Substitutions in a minibinder directed at the APSES domain of StuA

The surface covered by the binder ran across strands, loops and helices of the APSES-type helix-turn-helix domain of StuA, a cell pattern formation-associated protein from Emericella nidulans. All structures and changes in binding were predicted by computation, and none was confirmed by measurement.

The target sequence was: RVTATLWEDEGSLCYQVEAKGVCVARREDNGMINGTKLLNVAGMTRGRRDGILKSEKVRNVVKIGPMHLKGVWIPFDRALEFANKEKITDLLYPLFVQHISNLLYHP

The starting minibinder, of 66 residues, was: PLDFLSRAEREDEELWQLLLRYLRENGISIDQFFRDADAARGGAGDENYTPDDDIAYARRVLRRAA

Each variant was made from the current lead, initially this starting design, and compared with it. Residues belong to the binder unless assigned to the target.

With S6T in a loop and P51Q in helix 3, the binder was predicted to bind just as poorly as before. Neither it nor the starting design had a reliable pose on the target.

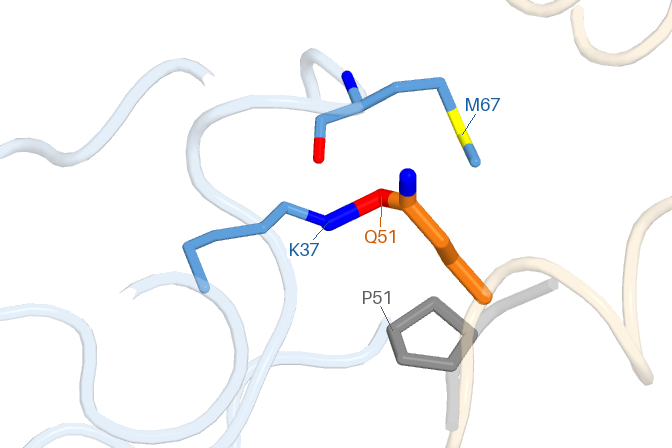
P51Q near target K37 and M67, with the earlier binder overlaid on the new pose (old side chain gray, new orange, target residues blue). These views use one predicted model apiece and draw its polar contacts as dashes; the text goes by what most predictions agree on, which may be fewer bonds.

In a word, the predicted effect of loop substitution N48Y with D54W and I55Y in helix 3 was neutral. The added aromatic rings left the placement uncertain.

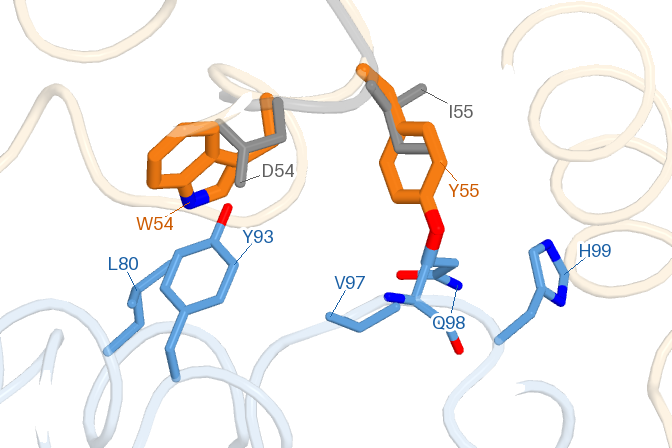
I55Y and D54W, overlaid on the new pose, with target L80, Y93 and V97.

The predicted affinity of the variant with N48Q and, in helix 3, D52Y came out even with the current lead. Again, no contacts could be trusted.

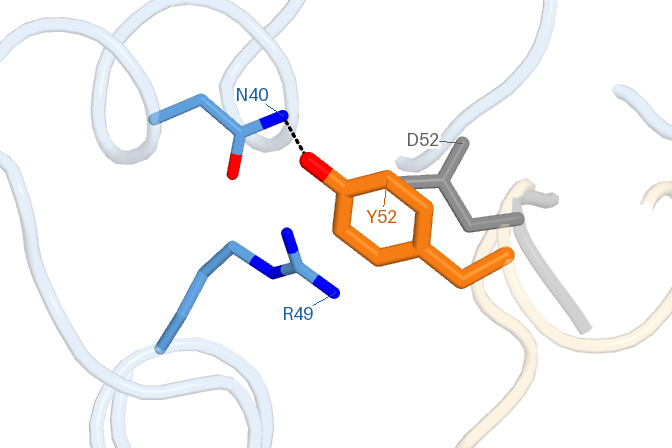
D52Y, overlaid on the new pose, with target N40 and R49.

With L5Y in the opening loop and E9I in helix 1, binding was expected to be comparably poor. No dependable interface emerged, and the starting design was retained.

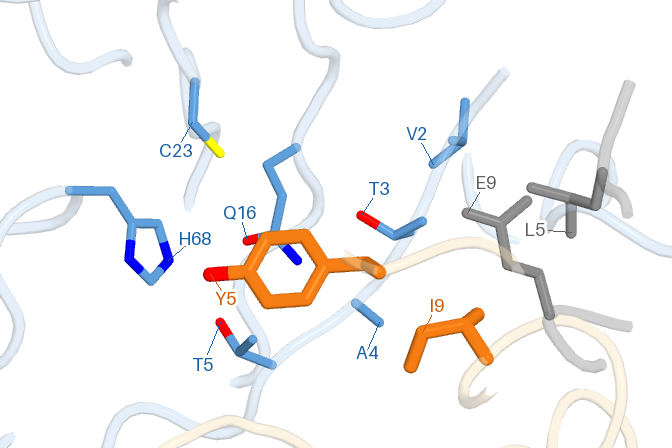
L5Y and E9I, overlaid on the new pose, with target T3, T5, C23 and H68.

The next change was F34H in helix 2 with N48D in the following loop, and the predicted hold was far tighter. A defined pose appeared, in which H34 lay against target K63 and hydrogen-bonded to its backbone, a bond that a phenylalanine side chain cannot make. D48 formed a salt bridge with target K54 and a backbone hydrogen bond to target R46, despite lying near target D50. Its charge plausibly suited this largely basic patch better than asparagine, tyrosine or glutamine had, although neither substitution was tested alone. This variant became the current lead.

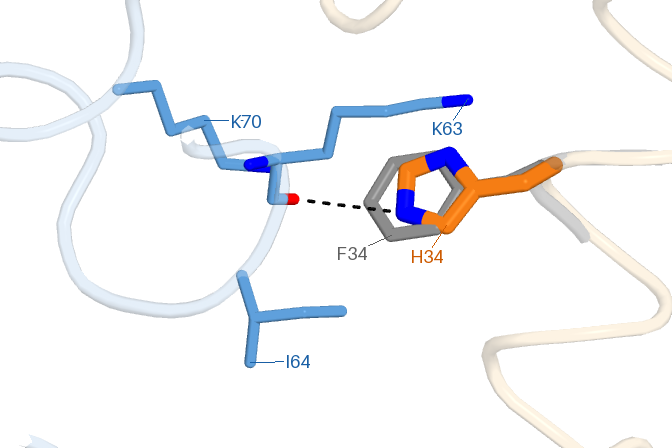
F34H, overlaid on the new pose, with target K63, I64 and K70.

W16V and D54W were expected to lower affinity greatly. In helix 1, W16 had rested against target M67 and K70, while D54 paired with the same lysine. The variant could no longer be placed reliably, perhaps because target K70 lost both an aromatic neighbor and a countercharge.

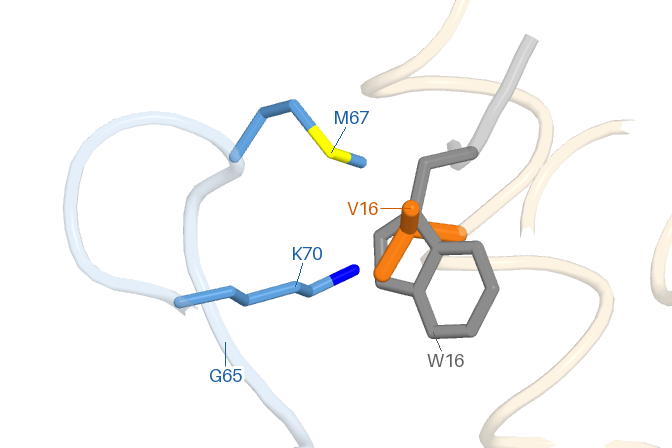
W16V with target G65, M67 and K70.

Given the loop substitutions S6T, Y49V and T50D, the binder was predicted to bind less strongly. T6 lost serine's hydrogen bond to the backbone of target G21. Y49 had spanned target V61, K63, K70 and G71, whereas the smaller valine reached only target K63. New salt bridges from binder D50 to target R46 and R49 apparently did not compensate.

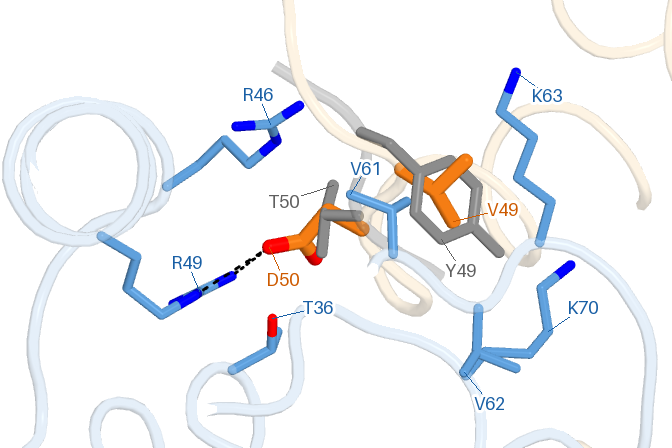
Y49V and T50D with target R46, R49, V61, K63 and K70.

The computed verdict on P51I with D53S, both in helix 3, was far worse. Isoleucine kept proline's contact with target K70 but exchanged target G71 for target T36 and M67. Serine only grazed target R46, with which aspartate had formed a salt bridge. Either the lost charge or the lost rigidity of proline could have been responsible.

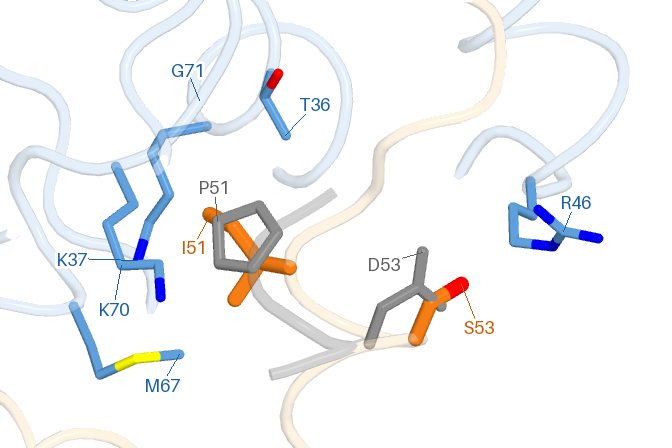
P51I and D53S with target T36, R46, M67 and K70.

The predicted affinity of the E9M, E47W and D48P variant came out far behind the current lead. E9 had touched target V22 and C23 and hydrogen-bonded to the latter's backbone, while E47 and D48 both met target K54. With these acids removed, no trustworthy pose remained, and the individual effects could not be separated.

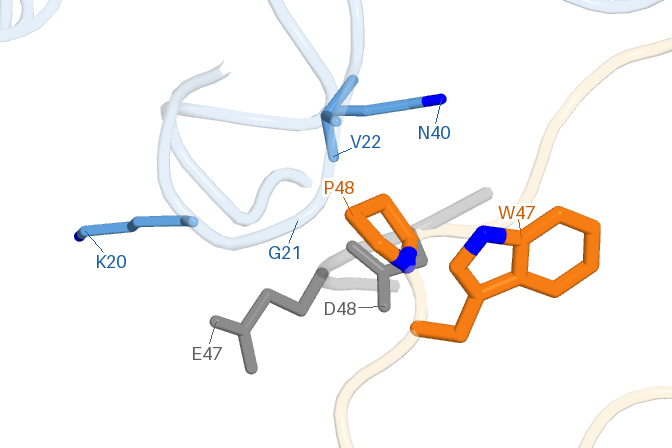
D48P and E47W, overlaid on the new pose, with target K20, G21, V22 and N40.

When D31E and T50D were made, binding was predicted to be better. Position 31, in helix 2, had no lasting target contact in either form. Binder D50 stayed against target R46 and replaced threonine's hydrogen bond to target R49 with a salt bridge, despite the nearby target D50. D52 also paired with target R49, and P51 reached target T36. Charge pairing was the likeliest explanation, suggesting that the earlier setback involving T50D arose from its companions. Both substitutions were carried forward.

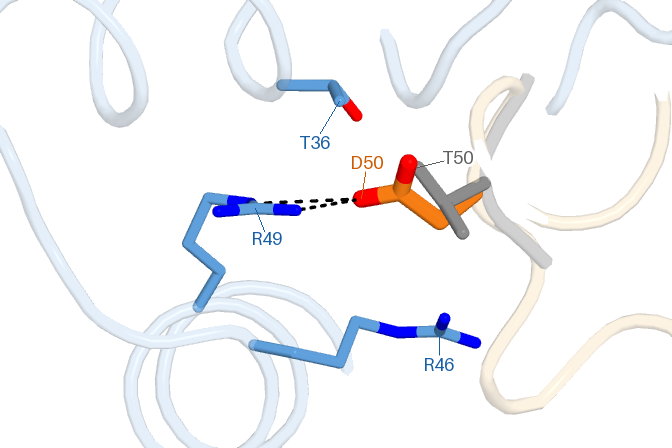
T50D with target T36, R46 and R49.

The change to L18R in helix 1, A37K in helix 2 and A44S in a loop gave a tighter modelled hold. None of these positions touched the target consistently before or after, so the contacts did not explain the gain. All three entered the current lead.

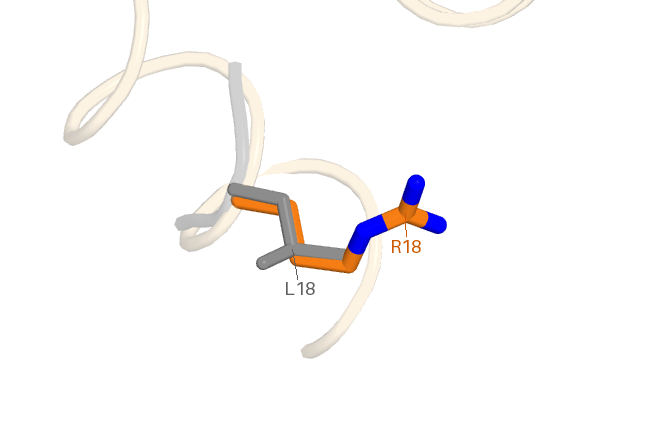
L18R, with no target residue close enough to be drawn.

E9H, Y49N and D50E were expected to reduce affinity sharply, and the pose became uncertain. Together they altered the residues that had bonded to the backbone of target C23, covered the patch around target V61 and paired with target R49. Glutamate preserved the charge at position 50, making the other two likelier, though unproven, causes.

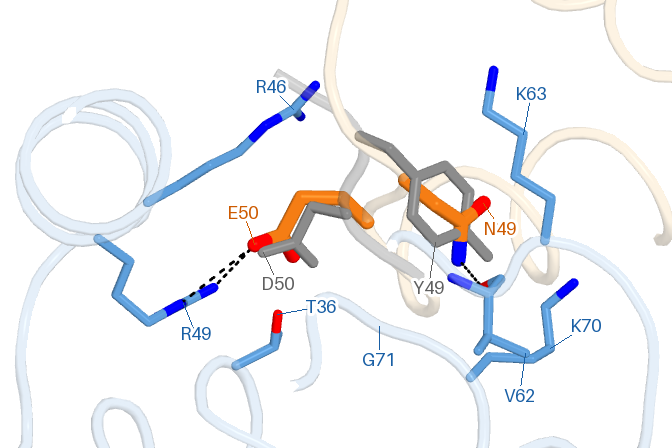
Y49N and D50E with target R46, R49, K63 and K70.

Carrying E47S and Y49W, the binder was predicted to bind much less strongly. Serine traded the salt bridge that E47 now made with target K54 for a hydrogen bond to target R46. Tryptophan kept tyrosine's contacts and added target V62, but H34 and D46 both lost their grip on target K63, suggesting a wider rearrangement.

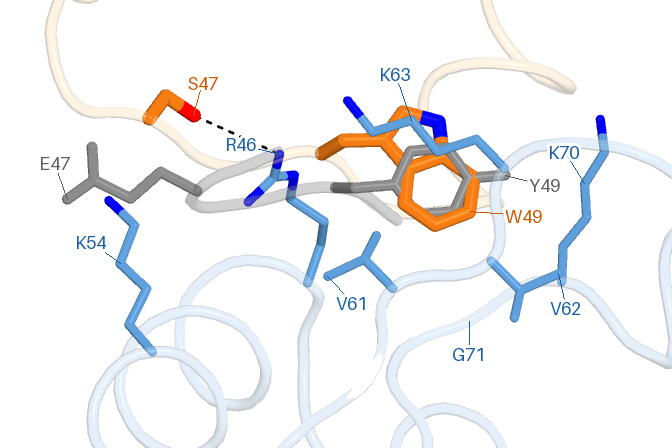
Y49W and E47S with target R46, K54, V61, V62 and K63.

Put briefly, the prediction for Y49Q with D53E was far worse. E53 preserved the salt bridge to target R46, whereas glutamine, like valine earlier, retained only target K63 among tyrosine's partners. The missing ring seemed the likelier cause, and H34 and D46 also lost contacts with that lysine.

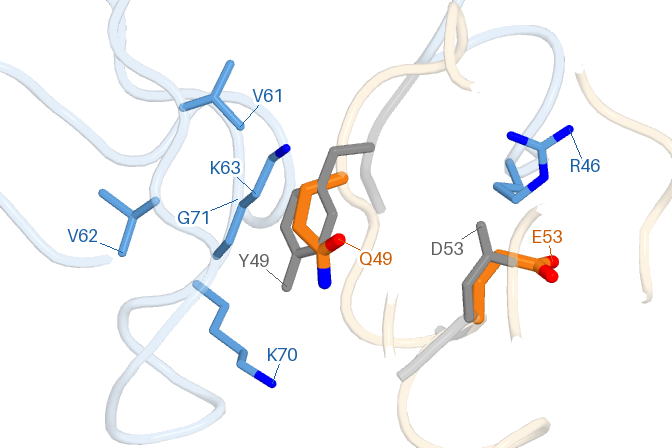
Y49Q and D53E with target R46, V61, K63 and K70.

In computed affinity, the L19V and E47S variant fell behind the current lead. Position 19, in helix 1, made no persistent target contact. S47 again exchanged target K54 for target R46, and contacts from H34 and D46 to target K63 were again lost. The repetition implicated E47S, although an effect of L19V on the fold could not be excluded.

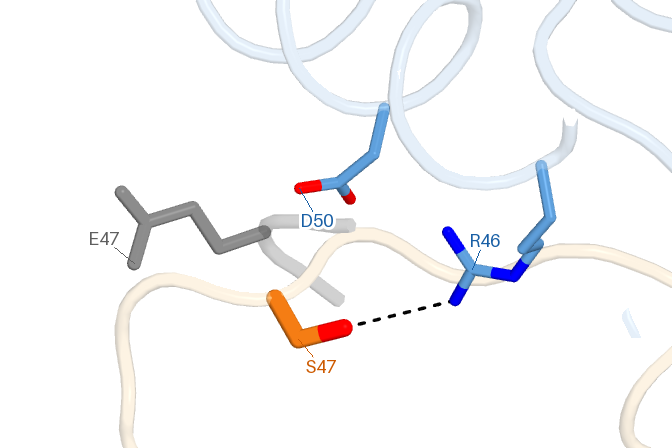
E47S, overlaid on the new pose, with target R46 and D50.

With W16Y and Y49W, binding was expected to be comparable, and the current lead was kept. Y16 stayed against target M67 and K70 and added a hydrogen bond to the lysine, while W49 again extended to target V62. Both sites thus appeared to tolerate another large aromatic, which pointed further toward E47S in the earlier pairing, unless opposing effects cancelled here.

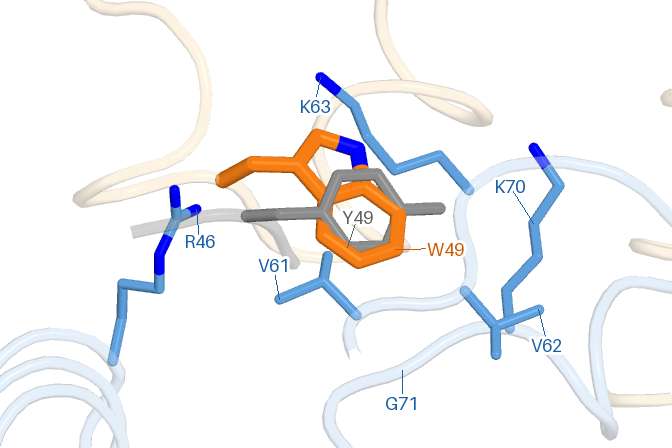
Y49W with target V61, V62, K63, K70 and G71.

For the change F4L with E47W, the predicted hold was looser. In the opening loop, F4 had lain across target T3, T5, Q16, C23 and H68, whereas leucine shifted to target Q16, V17 and E18. W47 still touched target K54 but could not form the salt bridge. Either loss could have contributed.

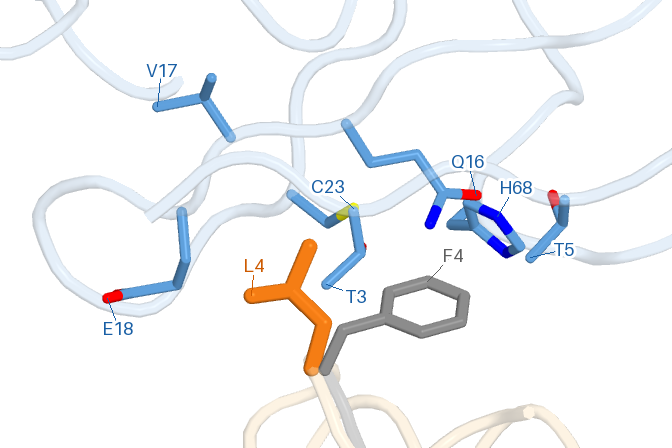
F4L with target T3, T5, Q16, E18, C23 and H68.

The best design overall carried L18R, D31E, F34H, A37K, A44S, N48D and T50D. It had a confidently modelled interface and was predicted to bind far better than the starting design.

Its sequence was: PLDFLSRAEREDEELWQRLLRYLRENGISIEQFHRDKDAARGGSGDEDYDPDDDIAYARRVLRRAA

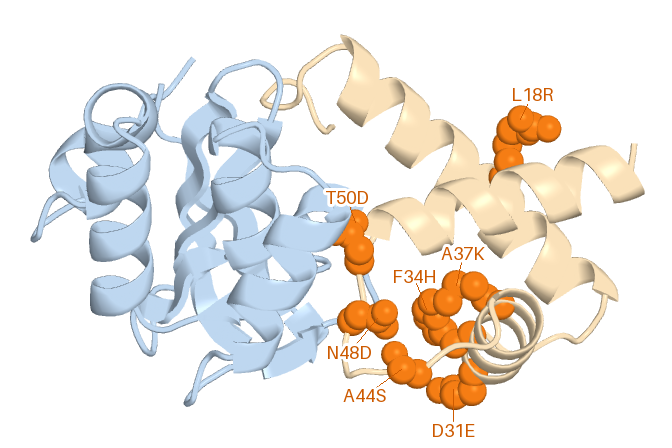
The final complex, with the target pale blue, the binder pale orange and side chains that differ from the start as orange spheres.

Taken together, the predictions favored an acidic loop and helix 3 facing the target's basic residues. D46 paired with target K63, E47 with target K54, binder D50 and D52 with target R49, D53 with target R46, and D54 with target K70. The pose first appeared with D48 and a hydrogen-bonding histidine at position 34, although D48 no longer bridged to target K54 in the final model. Aromatic side chains were favored at position 4 against the target's strands, at 16 against target M67 and K70, and at 49 across target V61, K63, K70 and G71. S6 and E9 supplied hydrogen bonds to the target backbone, and P51 sat against target T36, K70 and G71.

The predictions disfavored variants that put a smaller, nonaromatic residue at position 4, 16 or 49, or removed the acid at 9, 47, 48, 53 or 54. Because substitutions always came in combination, these preferences remained inferences, best supported for a large aromatic at position 49 and glutamate at position 47.